Scientist: The target is ribonuclease VapC from Bifidobacterium: MRRPVILDTNVVSEAMSPSPNPNVVDWLISTPVDRLHLTTITVGELLFGVALLPEGQRKRTYCETIARTMEYYQNRTFAFDAAAVIAYADIRAKRQRMGRPVSTQDAQIAAIARANGCAVATRNIKDFEDADVPLINPWDPPASSRTTSPTGRAGSSRR

The starting minibinder is: MSEFFEKAYKFAKKAFKDDPDNPLYQQFMKLFELVKNSPKDNKFVLQLFFLFFLPLLDEVRKKK

The two are predicted to dock like this:
Amino acid sequence: MRRPVILDTNVVSEAMSPSPNPNVVDWLISTPVDRLHLTTITVGELLFGVALLPEGQRKRTYCETIARTMEYYQNRTFAFDAAAVIAYADIRAKRQRMGRPVSTQDAQIAAIARANGCAVATRNIKDFEDADVPLINPWDPPASSRTTSPTGRAGSSRR
Amino acid sequence: MSEFFEKAYKFAKKAFKDDPDNPLYQQFMKLFELVKNSPKDNKFVLQLFFLFFLPLLDEVRKKK
């Protein structure tokens, strides 16, 4: 079974920036969709952003789009539930004892990932290193996924 | 405007040329017009646009 990956909103935001890192875009497009997961933390952020909008047709359309998106991800969205709460307390206490506190949101995301056997896709590897969760940095993918230059002794001419 | 935003629009129009009443495509086009007219710094709308584009892309891949 392929490991589920939780998307942090910062990864999605990079893809939509004016000059996105091509590694991030390539990773998002090439990753099988059934592997990509959300959290209720992420859904809450999207709902908050829409709640700030003035009443009107624009807000209604965003609400419809969120509802449709939640329907699509309904079996790939993890809640901050009882199992995650236990992991959250452990993660946050460990970081506090180390003198390297983590944000509440990051601790919640890491806890959800640990409770559900997920990896987290993030730029900020250091914010998650002590949470016992596999990490993916789409900005700097693993060496095994890079293309080796032909001048690096790779290629058909090496028989 | 993001280069990805314009590419996504062209992709969707081409992919659903023969199925313009597809519900995912229709919702995507509503969202595209909304994003096109939104303030540049509304990151929540941009995040939603991309998250909704993934279902659209999946729909096209399933037809192949």
């Amino acid at each position: 079974m392929r490991r589920p990956v939780i998307l942090d909103t910062n990864v999605v935001s990079e893809a939509m920036s004016p000059s996105p890192n091509p590694n991030v875009v390539d990773w998002l497009i090439s990753t099988p969709v059934d592997r990509l997961h959300l959290t209720t933390i992420t859904v809450g952020e999207l709902l908050f952003g829409v709640a700030l909008l003035p009443e009107g047709q624009r807000k209604r359309t965003y609400c419809e789009t969120i509802a449709r998106t939640m329907e699509y991800y309904q079996n790939r969205t993890f809640a901050f539930d009882a199992a995650a709460v236990i992991a959250y307390a452990d993660i946050r206490a460990k970081r506090q004892r180390m003198g390297r506190p983590v944000s509440t949101q990051d601790a919640q995301i890491a806890a959800i990932a640990r409770a559900n056997g997920c990896a987290v896709a993030t730029r900020n590897i250091k914010d998650f290193e002590d949470a016992d969760v596999p990490l993916i940095n789409p900005w700097d993918p693993p060496a095994s996924s890079r293309t080796t230059s032909p001048t690096g002794r790779a290629g058909s001419s090496r028989r | 405007m993001s280069e990805f935003f314009e590419k996504a629009y062209k992709f969707a129009k081409k992919a659903f040329k023969d199925d313009p009443d597809n519900p995912l495509y229709q919702q995507f086009m509503k969202l595209f017009e909304l994003v096109k007219n939104s303030p540049k710094d509304n990151k929540f709308v941009l995040q939603l646009f991309f998250l909704f584009f993934l279902p659209l892309l999946d729909e096209v891949r399933k037809k192949k």

All structures and binding effects here are computational predictions, not experimental measurements.

The first design changes Q to L at position 27 and F to L at position 52. Binder Q27 hydrogen-bonds to target T65, and F52 rests against target T65 and R68. What happens?

Colleague: Predicted affinity is lower, so the starting design remains our reference. L27 touches target T65 and R68 without the hydrogen bond, and L52 shifts to target T69. Losing either the polar bond or the aromatic ring could be responsible.

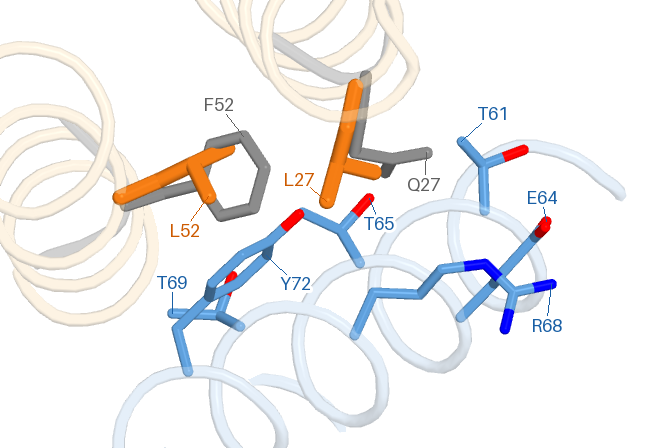
Q to L at position 27 and F to L at position 52 near target T65, R68 and T69, with old side chains gray, new ones orange and target residues blue. Here and below, any dashes link polar atoms that lie close in one sampled model; the text counts only contacts that most of the models share.

Scientist: Binder L48, in helix 3, packs against target Y62, T65 and I66. What about L to E at position 48?

Colleague: Computed binding goes down sharply, and the binder cannot be placed reliably. Burying a charge against this largely nonpolar patch is probably costly.

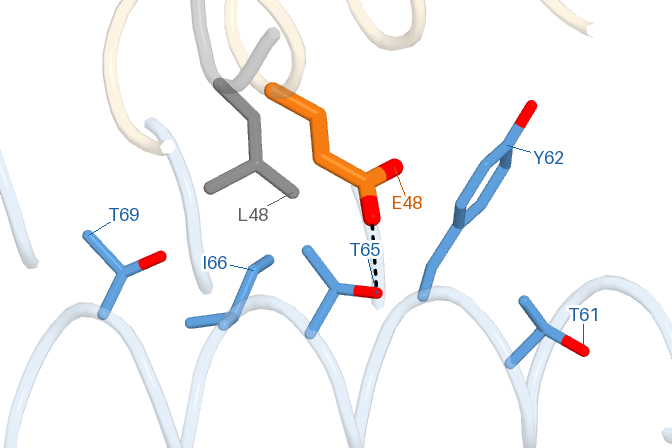
L to E at position 48, near target Y62, T65 and I66.

Scientist: And L to N at position 48, with V to Y at position 45, where valine touches target Y62?

Colleague: That design is predicted to bind worse, and its pose is uncertain. Asparagine may be too polar or tyrosine too bulky, but their effects cannot be separated.

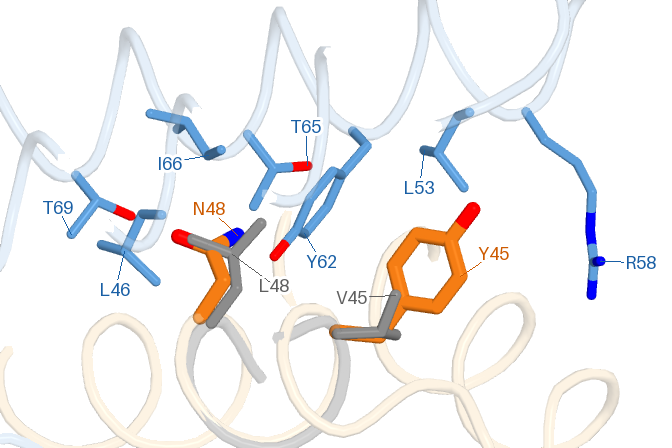
V to Y at position 45 and L to N at position 48, near target Y62, T65 and I66.

Scientist: Binder F50 lies against target V12, A15, M16 and L28. What does F to Y at position 50 do?

Colleague: Predicted affinity is about the same, so phenylalanine stays. Tyrosine keeps target V12 and L28 but loses A15 and M16, suggesting that the ring's exact fit matters little.

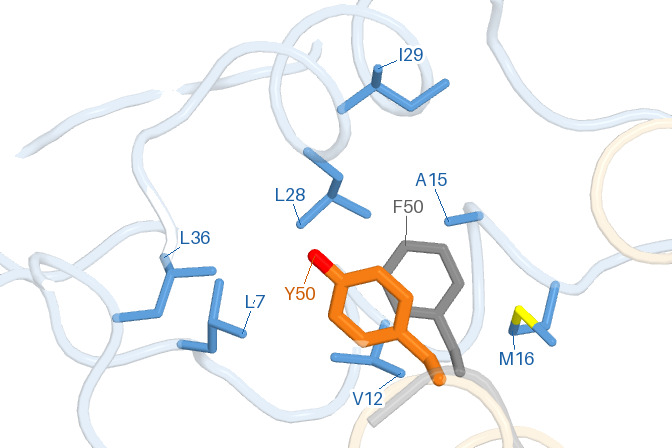
F to Y at position 50, near target V12, A15, M16 and L28.

Scientist: Next is F to V at position 53, where the phenylalanine has no lasting contact with the target.

Colleague: It is predicted to destabilize the complex. Valine makes no lasting contact either, so the interface doesn't explain this. Perhaps F53 supports the binder's own fold.

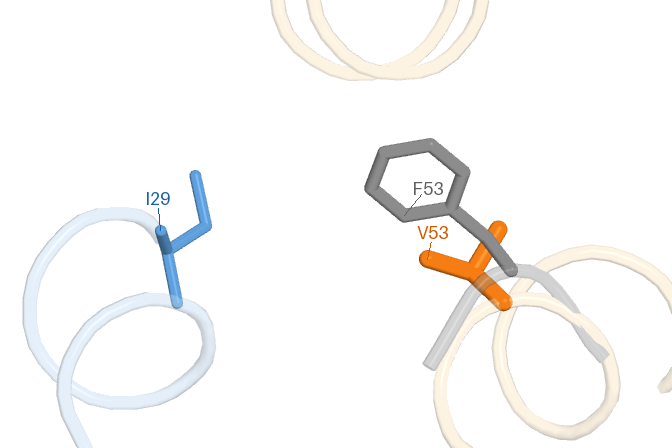
F to V at position 53, with target I29.

Scientist: What about P to F at position 23 with L to Y at position 48? The proline grazes target R68, and the leucine sits on the patch around target Y62.

Colleague: Predicted affinity decreases greatly, with no dependable pose. Charged, polar and aromatic replacements of binder L48 all appear in poorer designs, suggesting that the site suits leucine, though F23 may contribute here.

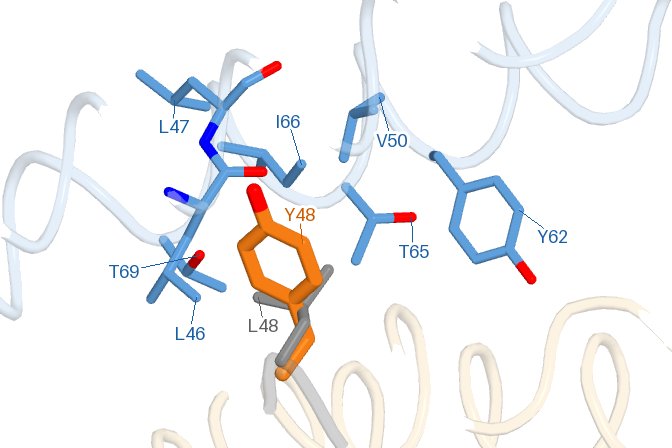
L to Y at position 48, near target Y62, T65 and I66.

Scientist: Binder P55, in helix 3, touches target Y72. How does P to A at position 55 fare?

Colleague: It is predicted to bind better and becomes the reference. Alanine still touches target Y72. Farther away, binder S38 gains a hydrogen bond to target R58, while binder D41 gains a salt bridge to R58 and a hydrogen bond to target Y62. Proline lacks the backbone hydrogen-bond donor a helix uses, so alanine may let the binder seat better.

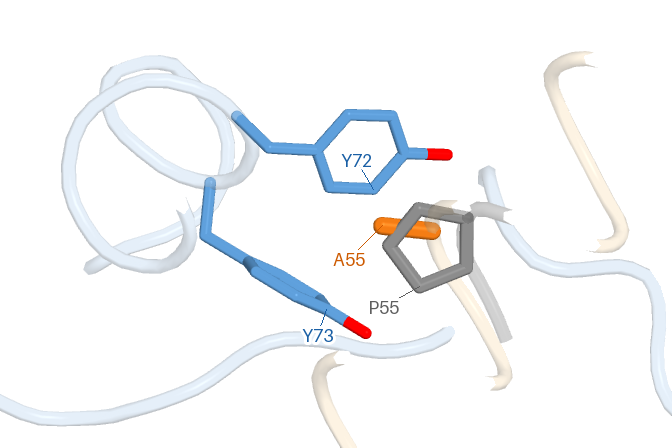
P to A at position 55, near target Y72 and Y73.

Scientist: Now take L to E at position 31 and F to H at position 52. The leucine contacts target Y62 and T65, the phenylalanine target T65 and R68.

Colleague: The pair is predicted to destabilize the complex severely, leaving no trustworthy pose. Both substitutions make hydrophobic contact residues more polar, and either could do the damage.

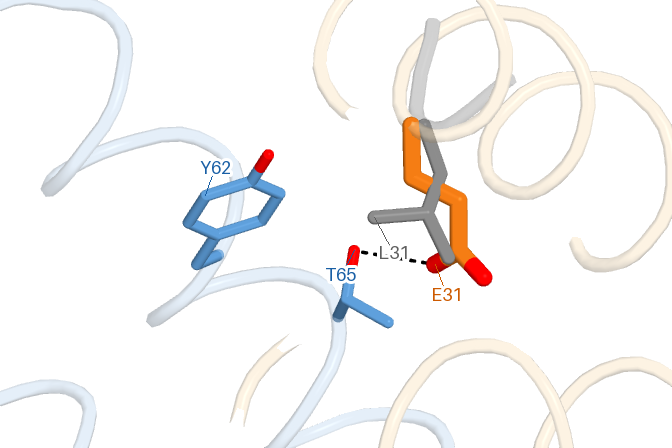
L to E at position 31, near target Y62 and T65.

Scientist: Binder Q47 touches target T9 and V12 and hydrogen-bonds to S13. What follows from Q to I at position 47?

Colleague: Computed binding is essentially unchanged, and the reference stands. Isoleucine packs against target T9, V12 and L46, perhaps offsetting the lost hydrogen bond and contacts lost elsewhere.

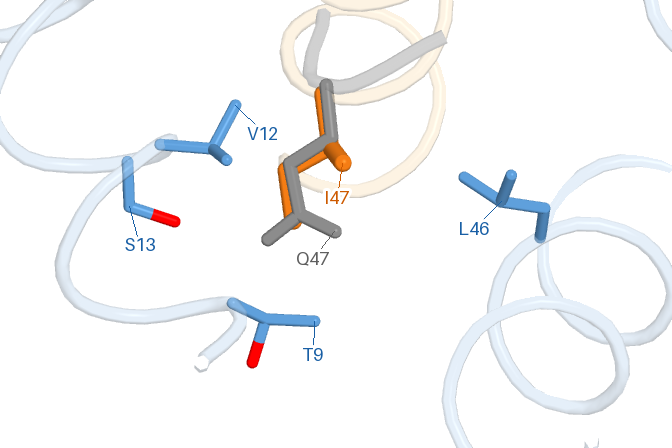
Q to I at position 47, near target T9, V12, S13 and L46.

Scientist: And A to Y at position 55 with D to M at position 58? Both old residues touch target Y72; the aspartate also hydrogen-bonds to it and touches target V33.

Colleague: Predicted affinity is much lower. The new residues keep those neighbors, but the hydrogen bond to Y72 disappears, as do hydrogen bonds from binder Q27, D41 and N42. Crowding by tyrosine, loss of the aspartate, or both may shift the binder.

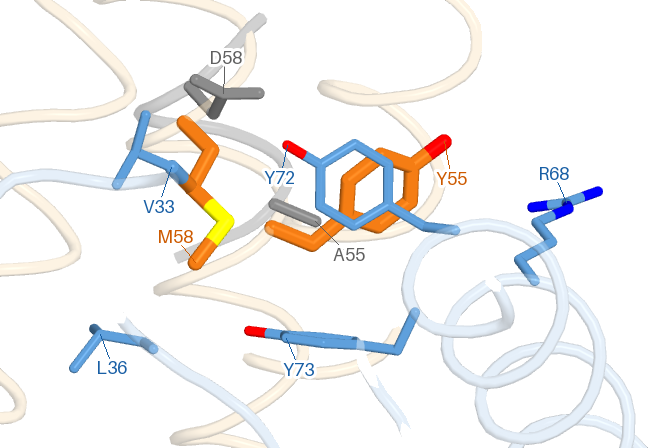
A to Y at position 55 and D to M at position 58, near target V33 and Y72.

Scientist: In the binder's loop, S38 hydrogen-bonds to target R58. What about S to Y at position 38?

Colleague: Predicted affinity hardly moves, so serine stays. Tyrosine lies against R58 instead, apparently an even trade of hydrogen bonding for packing.

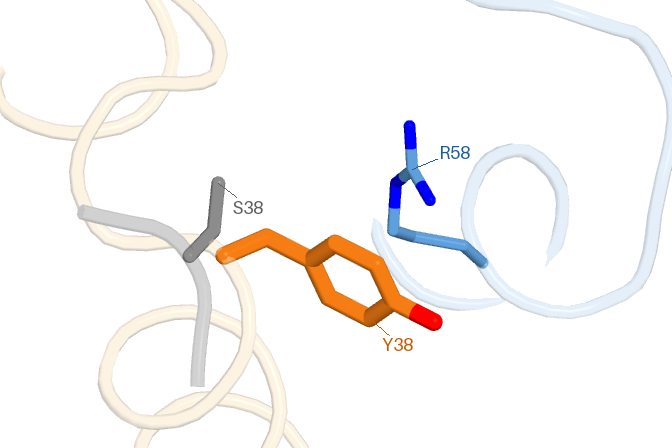
S to Y at position 38, with target R58.

Scientist: Binder F44 covers target E45, F48 and G49. What does F to L at position 44 give?

Colleague: Computed binding goes down. Leucine keeps target G49 and reaches target L46, but loses E45 and F48. A broad ring probably covers the surface around a glycine better.

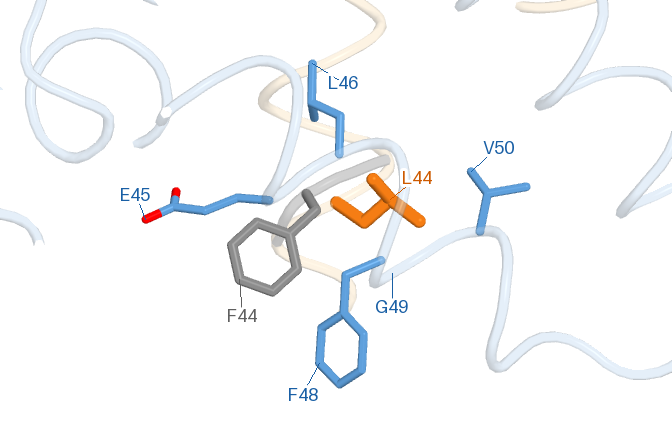
F to L at position 44, near target E45, L46, F48 and G49.

Scientist: Next come L to A at position 34 and S to H at position 38. Binder L34 touches target R58, T61 and Y62, and both its backbone and binder S38 hydrogen-bond to R58.

Colleague: Predicted affinity increases greatly, making this the reference. A34 touches target R58 and Y62, its backbone now bonding to Y62. H38 both hydrogen-bonds to R58 and packs against it, and binder D41 gains packing there too. Alanine may make room while histidine combines what serine and tyrosine each offer, but neither substitution is tested alone.

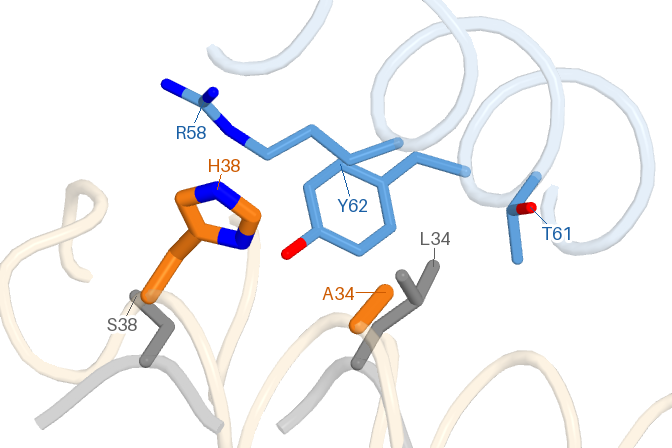
L to A at position 34 and S to H at position 38, near target R58, T61 and Y62.

Scientist: Binder loop residue K40 has no persistent target contact. What about K to E at position 40?

Colleague: It is predicted to bind about as well and is not kept. Glutamate only brushes target R58, probably too fleetingly for the opposite charges to help.

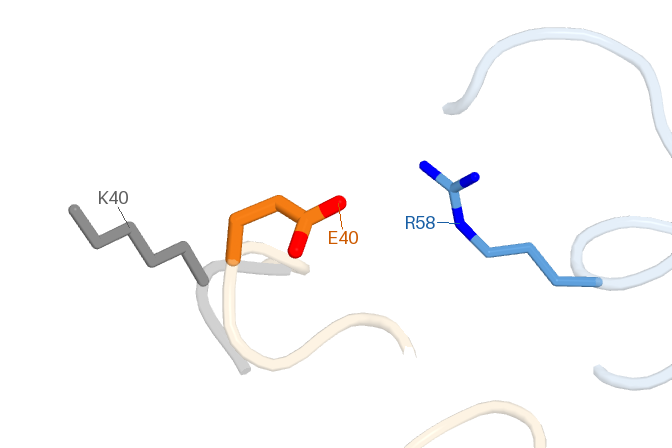
K to E at position 40, with target R58.

Scientist: And F to V at position 50, where the ring meets target V12, A15, M16 and L28?

Colleague: That is predicted to stabilize the complex, and it joins the reference. Valine keeps all but target L28, which binder L54 now touches, while binder F4 gains target A15 and V25. Unlike either aromatic residue, compact valine may let its neighbors close in.

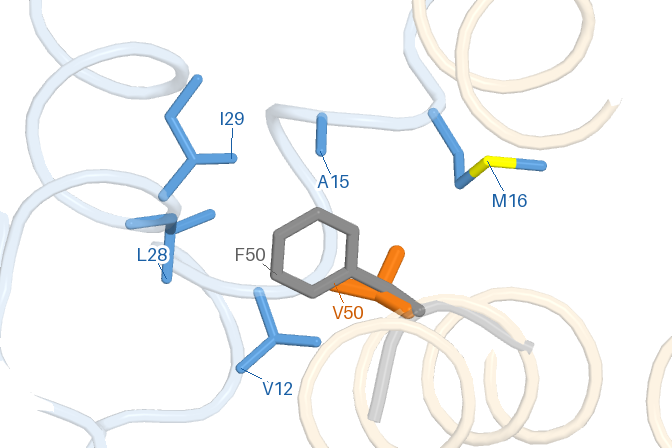
F to V at position 50, near target V12, A15, M16 and L28.

Scientist: On this reference, what does Q to I at position 47 do? Glutamine touches target T9, V12 and S13, hydrogen-bonding to S13.

Colleague: Predicted affinity is again similar, so glutamine remains. Isoleucine keeps those neighbors and adds target L46, with packing seemingly making up for the hydrogen bond.

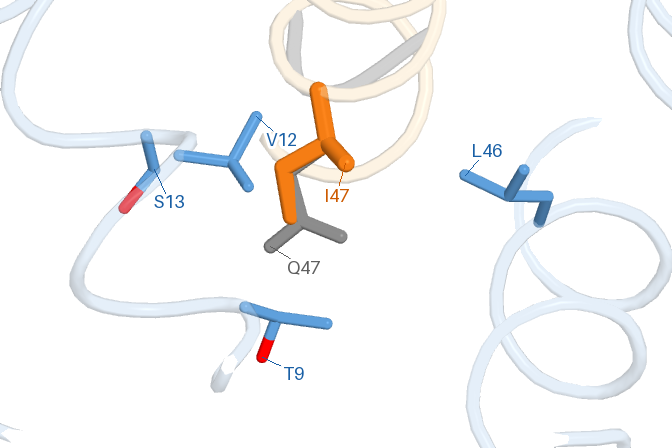
Q to I at position 47, beside target T9, V12, S13 and L46.

Scientist: Which design is best overall?

Colleague: The one carrying A34, H38, V50 and A55, which is predicted to bind far better than the start: MSEFFEKAYKFAKKAFKDDPDNPLYQQFMKLFEAVKNHPKDNKFVLQLFVLFFLALLDEVRKKK

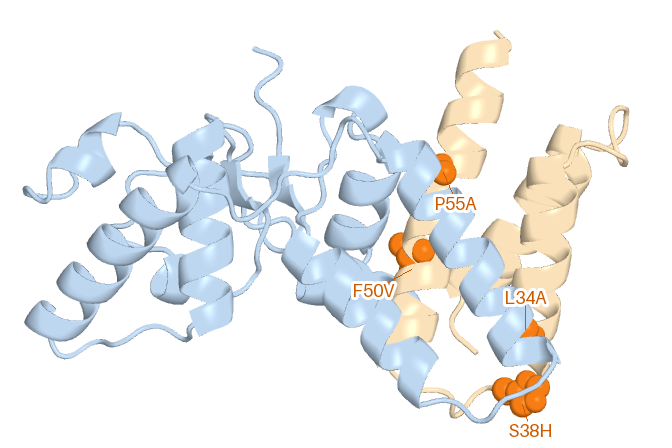
The whole final complex, with the target pale blue, the binder pale orange and side chains that differ from the start as orange spheres.

Scientist: So what does this target want from a binder?

Colleague: The predictions favor a hydrophobic face on helix 3: aromatic F44 over target G49, L48 against target Y62, T65 and I66, compact V50 by target V12 and M16, and small, helix-friendly A55 at target Y72. Binder position 47 accepts glutamine or isoleucine.

Paired substitutions give less certain support to hydrophobic L31 and F52 around target T65, D58 hydrogen-bonding to target Y72, and small A34 with H38 beside target R58, where binder D41 also forms a salt bridge.

The predictions disfavor charge at binder position 48, and probably polar or bulky residues there too, along with proline at 55 and shrinking F44 or F53, even though F53 makes no lasting contact with the target.